# Fitting a nanobody to the Fe-S cluster assembly protein HesB

This site on HesB, from Bacillaceae, poses a mixed chemical problem. Its strands offer polar backbone groups beside hydrophobic side chains, with lysines and glutamates nearby. A binder must cover the oily surface while compensating polar groups for the water it displaces. Every complex described here is modeled, and the binding outcomes are predictions rather than measurements.

Target sequence: MHITPEAKQLINNILEEQEITGIRLYFKGISCEIPNIGLAFEEPFENDEMYEVDGVQVAMEASIVPYTNELMLDVHTTPYGPGLALVGAKEAE

Starting nanobody: QGQLVESGGGLVQPGGSLRLSCADAGDIFSISVMAWYRQAPGKERELVARIDPGGSTDYADFVKGRFTISRDNAKSTLYLQMNSLKPEDTAMYYCARLYGDFYDIVYWGQGTRVTVSA

Modelled complex:
Amino acid sequence: MHITPEAKQLINNILEEQEITGIRLYFKGISCEIPNIGLAFEEPFENDEMYEVDGVQVAMEASIVPYTNELMLDVHTTPYGPGLALVGAKEAE
Amino acid sequence: QGQLVESGGGLVQPGGSLRLSCADAGDIFSISVMAWYRQAPGKERELVARIDPGGSTDYADFVKGRFTISRDNAKSTLYLQMNSLKPEDTAMYYCARLYGDFYDIVYWGQGTRVTVSA
């Protein structure tokens, strides 16, 4: 998993405003035999696996950890300004 | 506490109404996609309604016109008007700020409990 410098800055601003320590990756469902992975701004759950990715604290549900290797958090332009994007969730390892 | 604070939950009889409110203390409410989710005991959180910054709405099928999502960008407040409540509507209701094109990045509120029983 990678977090771009632009995404890291946006994430850190949100973490500071929300007074939380990191982000959480969770199982969202299955599409085309690949797990859909979501990201939440919330504190870790009891059974999460804890990681530090590019200086950001990341909690992961254990079931999705093998599928996170190719994930990237990036920023892209939306009609409403810059937004976070979670890219590459389609490939498991 | 968190930046999203829900209120308006409570105990109500079947057929009754509630209005949920969510105050967003953050700076980005007016440009954010906002949503209500709910979670009944032993179930996964499910979308109730979503509203984009321009006011375009999307509702879960089970809503069937009973609930109305709205937003007041000047007050940074999200609303859910819930009418014709049924016992199966009993759940924790969560305000959420959504990020990403597929709504796969979420900031959750703390939730407010809605109980519908005789």

Numbering is sequential along each chain, not by an antibody scheme. Initially, the binder's CDR3 loop supplies most of the interface. Its G100, D104 and V106 form backbone hydrogen bonds with target strands, while its Y99, I105 and Y107 gather around target F41. Each step mutates the best design so far, called the incumbent.

## Step 1: positions 102 and 104

With F to E at position 102 and D to E at position 104, the predicted grip tightens, and this variant becomes the incumbent.

Binder E102 keeps a backbone hydrogen bond to target K28 and adds a salt bridge with target K90. Binder E104 retains backbone pairing with target L39, while its longer side chain reaches target L86 and hydrogen-bonds to its backbone. These gains plausibly outweigh binder Y99's lost packing against target I14 and F41, but neither mutation can be credited alone.

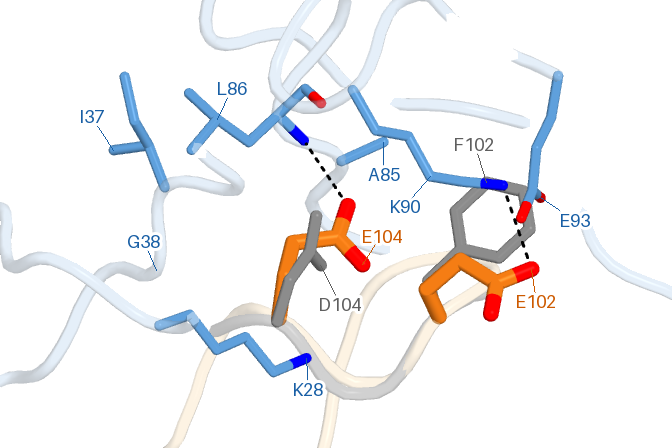
F to E at position 102 and D to E at position 104, with old side chains gray, new ones orange, and target residues including K28, L86 and K90 blue. Throughout, dashed lines are the polar contacts of just the one model drawn; the discussion ignores those that don't recur across predictions.

## Step 2: position 103

Grafting Y to Q at position 103 onto the incumbent loosens its predicted grip, so the tyrosine stays.

That tyrosine only grazes target K28, whereas the glutamine makes a backbone hydrogen bond to it. The contacts do not explain the decline.

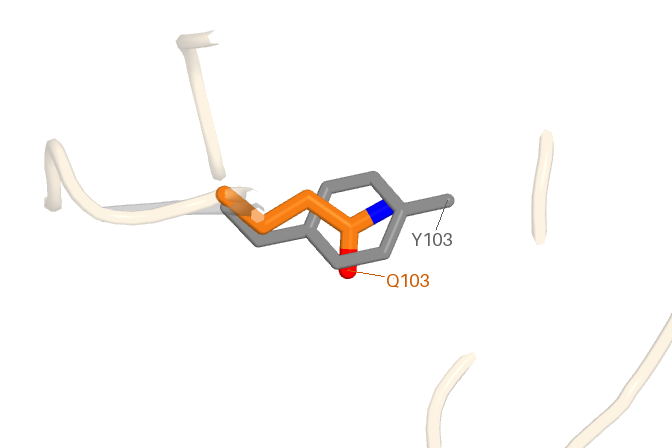
Y to Q at position 103, with no target residue near enough to draw.

## Step 3: position 105

I to T at position 105 yields a far looser binder in the prediction and is discarded.

The isoleucine rests against target L39, L84, A85 and L86, while the threonine variant cannot be placed reliably. Both side chains are beta-branched, but threonine is smaller and polar, so it probably covers this hydrophobic patch poorly.

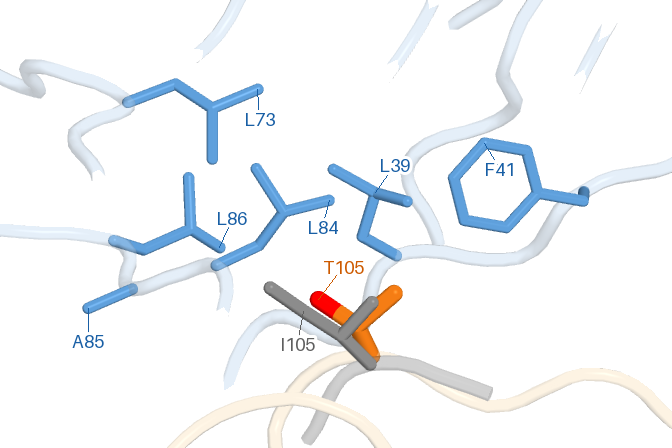
I to T at position 105, among target L39, F41, L84 and L86.

## Step 4: positions 103 and 104

Y to T at position 103 and E to L at position 104 are predicted to make the binder much less potent at binding. The incumbent stands.

Binder Y103 only brushes target K28, but binder E104 hydrogen-bonds to the backbone of target L86, which a leucine side chain cannot do. That loss may matter, although the variant's geometry is uncertain and the mutations are not separated.

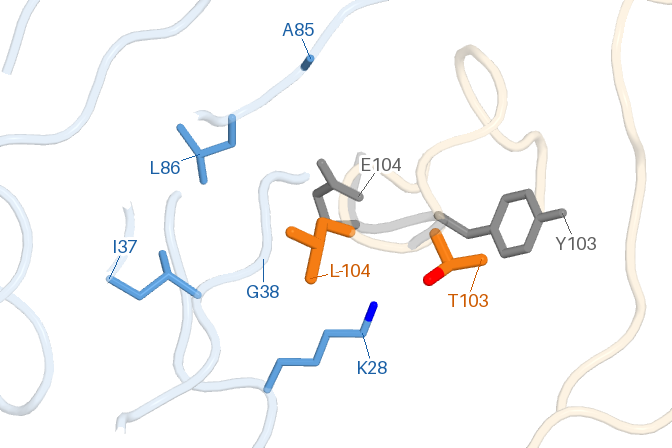
Y to T at position 103 and E to L at position 104, near target K28, A85 and L86.

## Step 5: positions 99 and 107

With Y to F at position 99 and Y to R at position 107, the modeled binder appears to bind far less tightly. Neither is kept.

In the incumbent, Y99 lies against target L84, and Y107 against target I14, Q18 and F41. The variant has no dependable placement. Putting a charge on a largely nonpolar surface could be costly, but so could removing the hydroxyl at position 99.

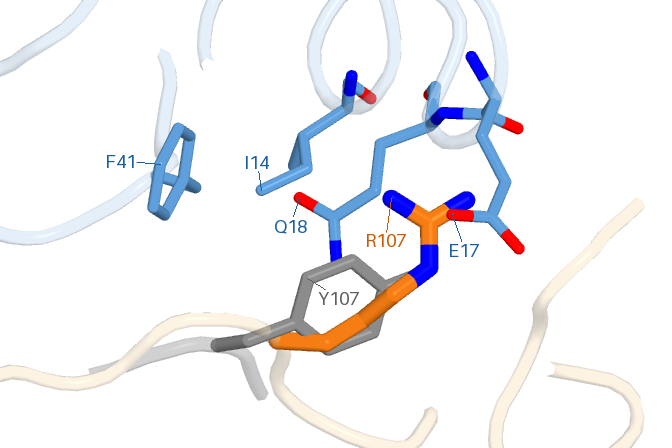
Y to R at position 107, laid onto the earlier design's pose beside target I14, E17, Q18 and F41.

## Step 6: positions 54 and 105

With G to L at position 54 and I to W at position 105, the computed grip loosens sharply, and the incumbent remains.

Binder G54, in CDR2, skims target Y80, while binder I105 occupies the leucine-rich patch around target L39. Neither replacement can be positioned with confidence. Tryptophan may be too bulky where threonine was too small and polar, though the new leucine could also contribute.

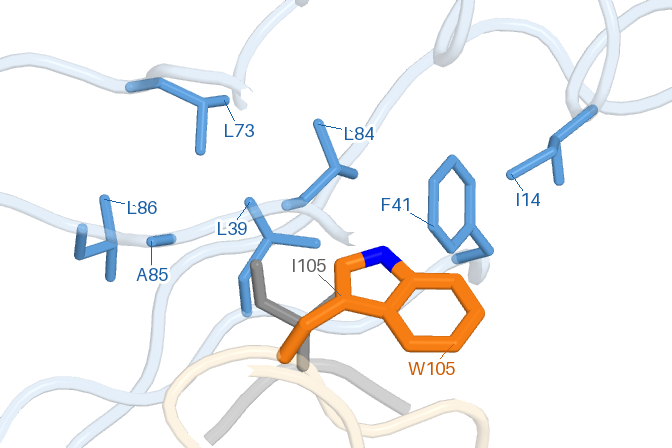
I to W at position 105, among target L39, F41, L73, L84 and L86.

## Step 7: position 104

Introducing E to R at position 104 greatly loosens the predicted grip, so glutamate is retained.

The glutamate hydrogen-bonds with target L39 and L86, whereas the arginine variant finds no convincing arrangement. Reversing the charge near target K28 and K90 plausibly introduces repulsion, besides removing a side-chain hydrogen-bond acceptor.

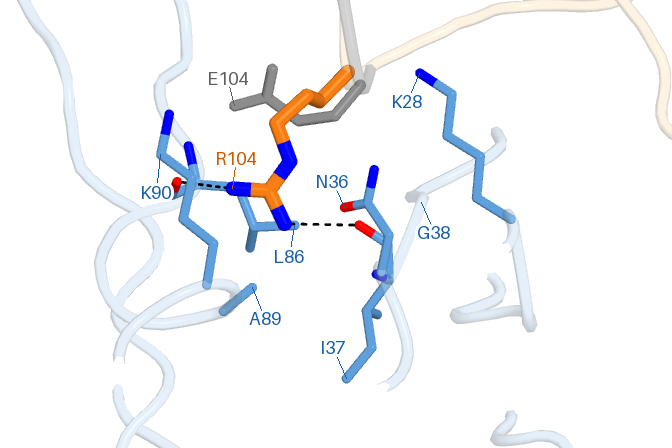
E to R at position 104, near target K28, L86 and K90.

## Step 8: position 101

D to S at position 101 yields a binder predicted to be looser, and is set aside.

The aspartate makes only glancing contact with target H76, and the serine's placement is unresolved. So faint a contact does not account for the loss.

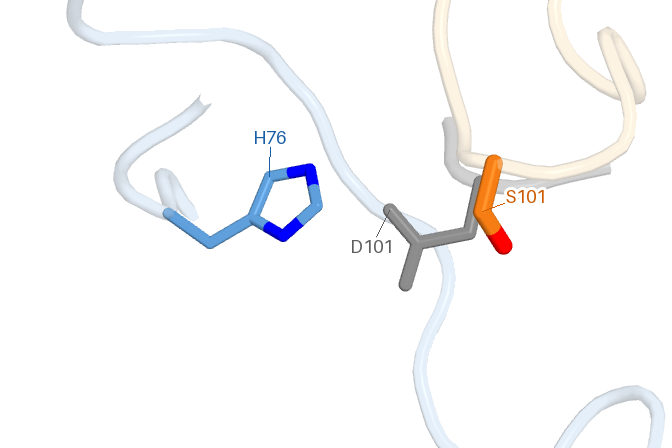
D to S at position 101, beside target H76.

## Step 9: positions 100 and 101

G to W at position 100 and D to T at position 101 are expected to render binding much less potent. Both are dropped.

Binder G100 pairs backbones with target L84, and binder D101 sits at the edge of target H76. No reliable complex emerges for the variant. An indole may crowd the close backbone approach, but losing the aspartate is already unfavorable in step 8.

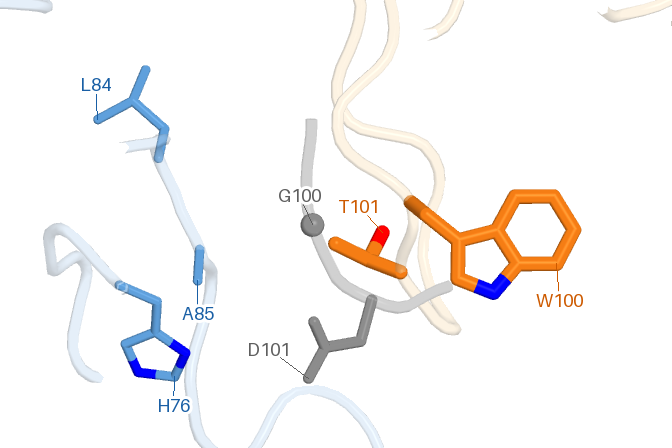
G to W at position 100 and D to T at position 101, laid onto the earlier design's pose near target H76, L84 and A85.

## Step 10: position 100

With G to S at position 100, the modeled binder appears to bind far more tightly and becomes the incumbent.

Glycine bonds to target L84 through its backbone, whereas serine offers a hydroxyl to that residue's backbone. The surrounding contacts shift too. Binder Y99 regains target I14 and F41, while binder E102 loses its hydrogen bond to target K28. Target L86 loses its hydrogen bond with binder E104 and its packing with binder I105, and binder D27 approaches the like-charged target E17. A small hydrogen-bond donor seems to reseat the loop favorably despite these costs.

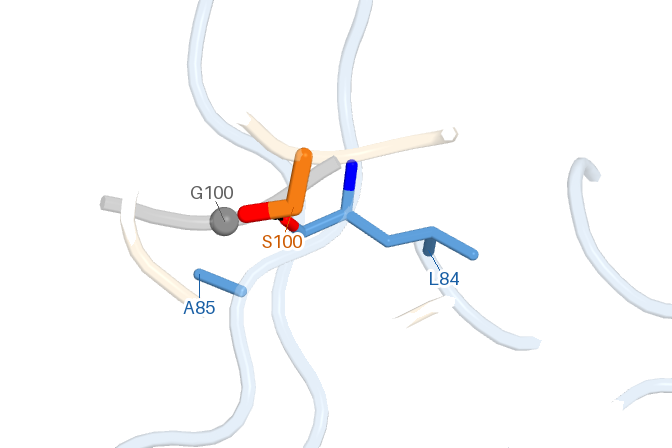
G to S at position 100, beside target L84 and A85.

## Step 11: positions 97 and 106

With R to N at position 97 and V to I at position 106, the predicted grip loosens greatly. Neither is carried forward.

Binder R97 scarcely meets target Q18, while binder V106 pairs backbones with target L39 and F41 and leans on target A40. The variant's placement is uncertain. Extra bulk might disturb that pairing, or the arginine might support the loop's shape.

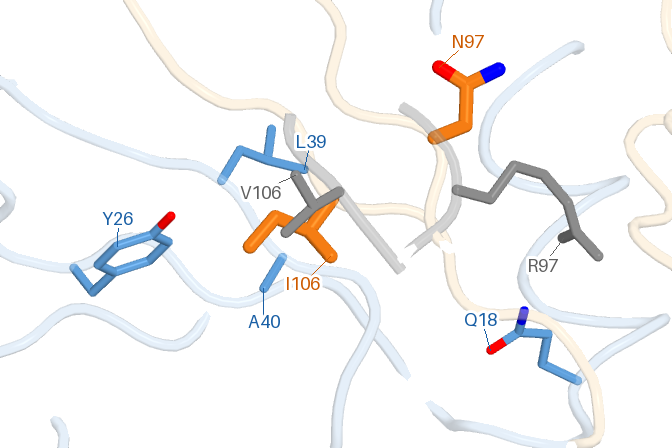
R to N at position 97 and V to I at position 106, near target Q18, Y26, L39 and A40.

## Step 12: positions 31 and 54

Grafting I to R at position 31 and G to R at position 54 onto the incumbent leaves its predicted grip about the same, so it is not replaced.

Both binder positions only graze target Y80, before and after. They probably have enough solvent around them to accommodate long, charged side chains.

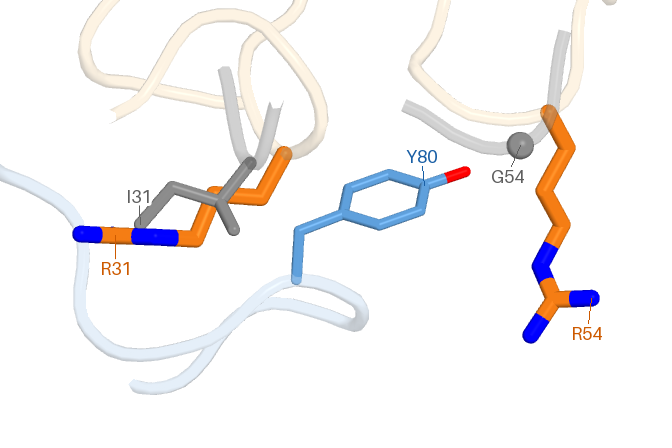
I to R at position 31 and G to R at position 54, near target Y80.

## Step 13: position 104

E to F at position 104 yields a much looser binder in the model and is rejected.

In the current incumbent, E104 pairs backbones with target L39 and lies against target Y26 and K28, hydrogen-bonding to the tyrosine and forming a salt bridge with the lysine. The phenylalanine variant cannot be confidently placed. Its ring supplies neither polar side-chain interaction, which, with the arginine and leucine results, suggests a preference for a carboxylate.

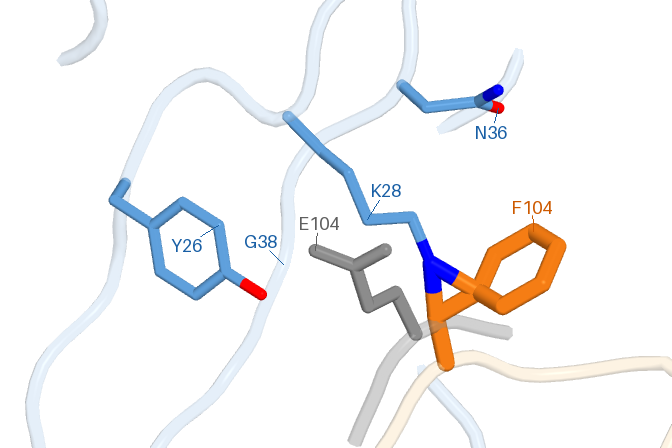
E to F at position 104, near target Y26, K28, N36 and G38.

## Step 14: positions 102 and 107

E to K at position 102 and Y to W at position 107 are predicted to render binding less potent. The incumbent holds.

Binder E102 now has no lasting target contact, and its lysine replacement just brushes target H76. The tryptophan keeps the tyrosine's packing with target Q18 and F41 and adds target I20, while binder D101 gains a hydrogen bond to target H76. These added contacts leave the decline unexplained, although charge reversal near the target's lysines is one possibility.

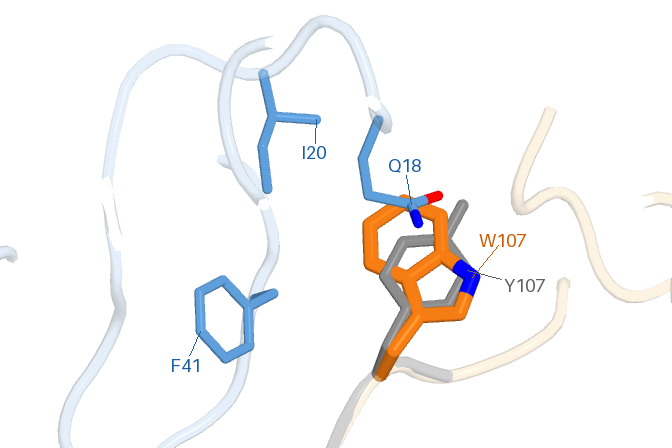
Y to W at position 107, beside target Q18, I20 and F41.

## Step 15: position 99

With Y to W at position 99, the modeled binder appears to bind far less tightly, so tyrosine stays.

Binder Y99 nestles against target I14 and F41 and pairs backbones with target L84. The tryptophan variant has no trustworthy pose. Its larger ring may be unable to fit while preserving that pairing.

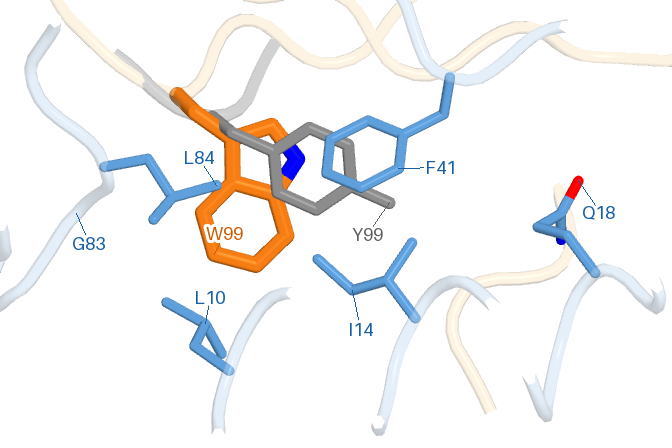
Y to W at position 99, among target I14, Q18, F41 and L84.

## Step 16: positions 27 and 28

With D to N at position 27 and I to T at position 28, the predicted grip tightens, and both enter the incumbent.

Binder D27, in CDR1, holds a negative charge near target E17, and binder I28 has no persistent contact. Both replacements touch target E17 only lightly. Relief of repulsion is a reasonable explanation, though the threonine's share is unknown.

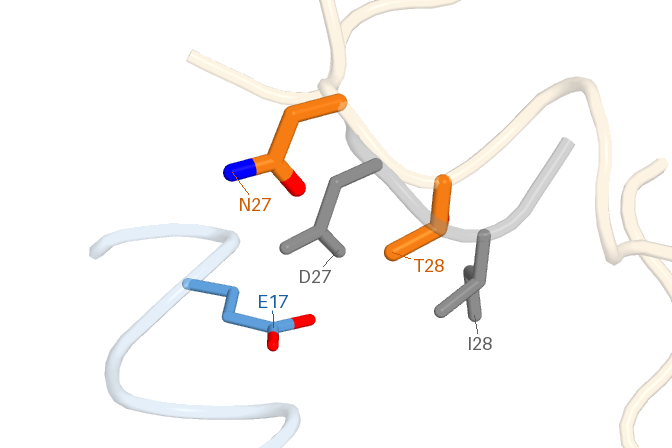
D to N at position 27 and I to T at position 28, beside target E17.

## The resulting design

The best design carries N27, T28, S100, E102 and E104. Its modeled interface is confident, and it is predicted to bind far better than the starting nanobody.

Final sequence: QGQLVESGGGLVQPGGSLRLSCADAGNTFSISVMAWYRQAPGKERELVARIDPGGSTDYADFVKGRFTISRDNAKSTLYLQMNSLKPEDTAMYYCARLYSDEYEIVYWGQGTRVTVSA

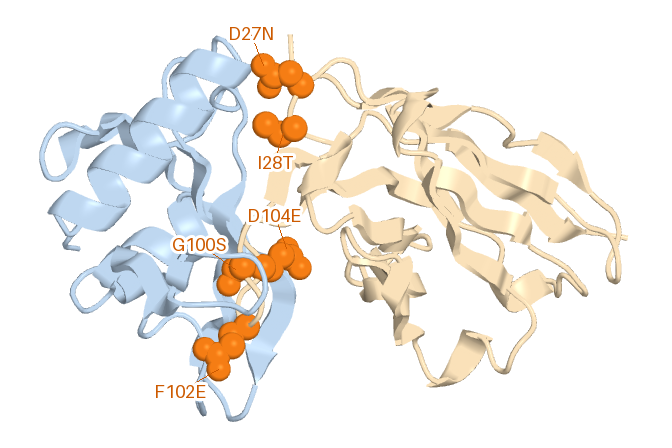
The whole final complex, with the target pale blue, the binder pale orange, and side chains that differ from the start as orange spheres.

## What this target wants from a binder

The predictions favor a CDR3 that satisfies the target's strand backbones. Binder positions 104 and 106 pair with the strand bearing target L39 and F41, and position 99 pairs with target L84. Serine at binder position 100 adds a small hydrogen-bond donor and is the only improvement isolated to one mutation.

Around this pairing, the models favor closely fitted side chains: binder Y99 against target I14 and F41, binder I105 against target L39, L84 and A85, and binder E104 toward target Y26 and K28. Binder D101 and Y103 are also worth retaining. Paired mutations give weaker support for V106, Y107, an acidic position 102 and a neutral position 27.

The predictions argue against tryptophan at binder position 99, a small polar residue at 105, and a positive or hydrophobic side chain at 104. Extra bulk at 100, 105 or 106 is suspect too, though never tested alone. Peripheral positions 31 and 54 accept arginine without predicted benefit.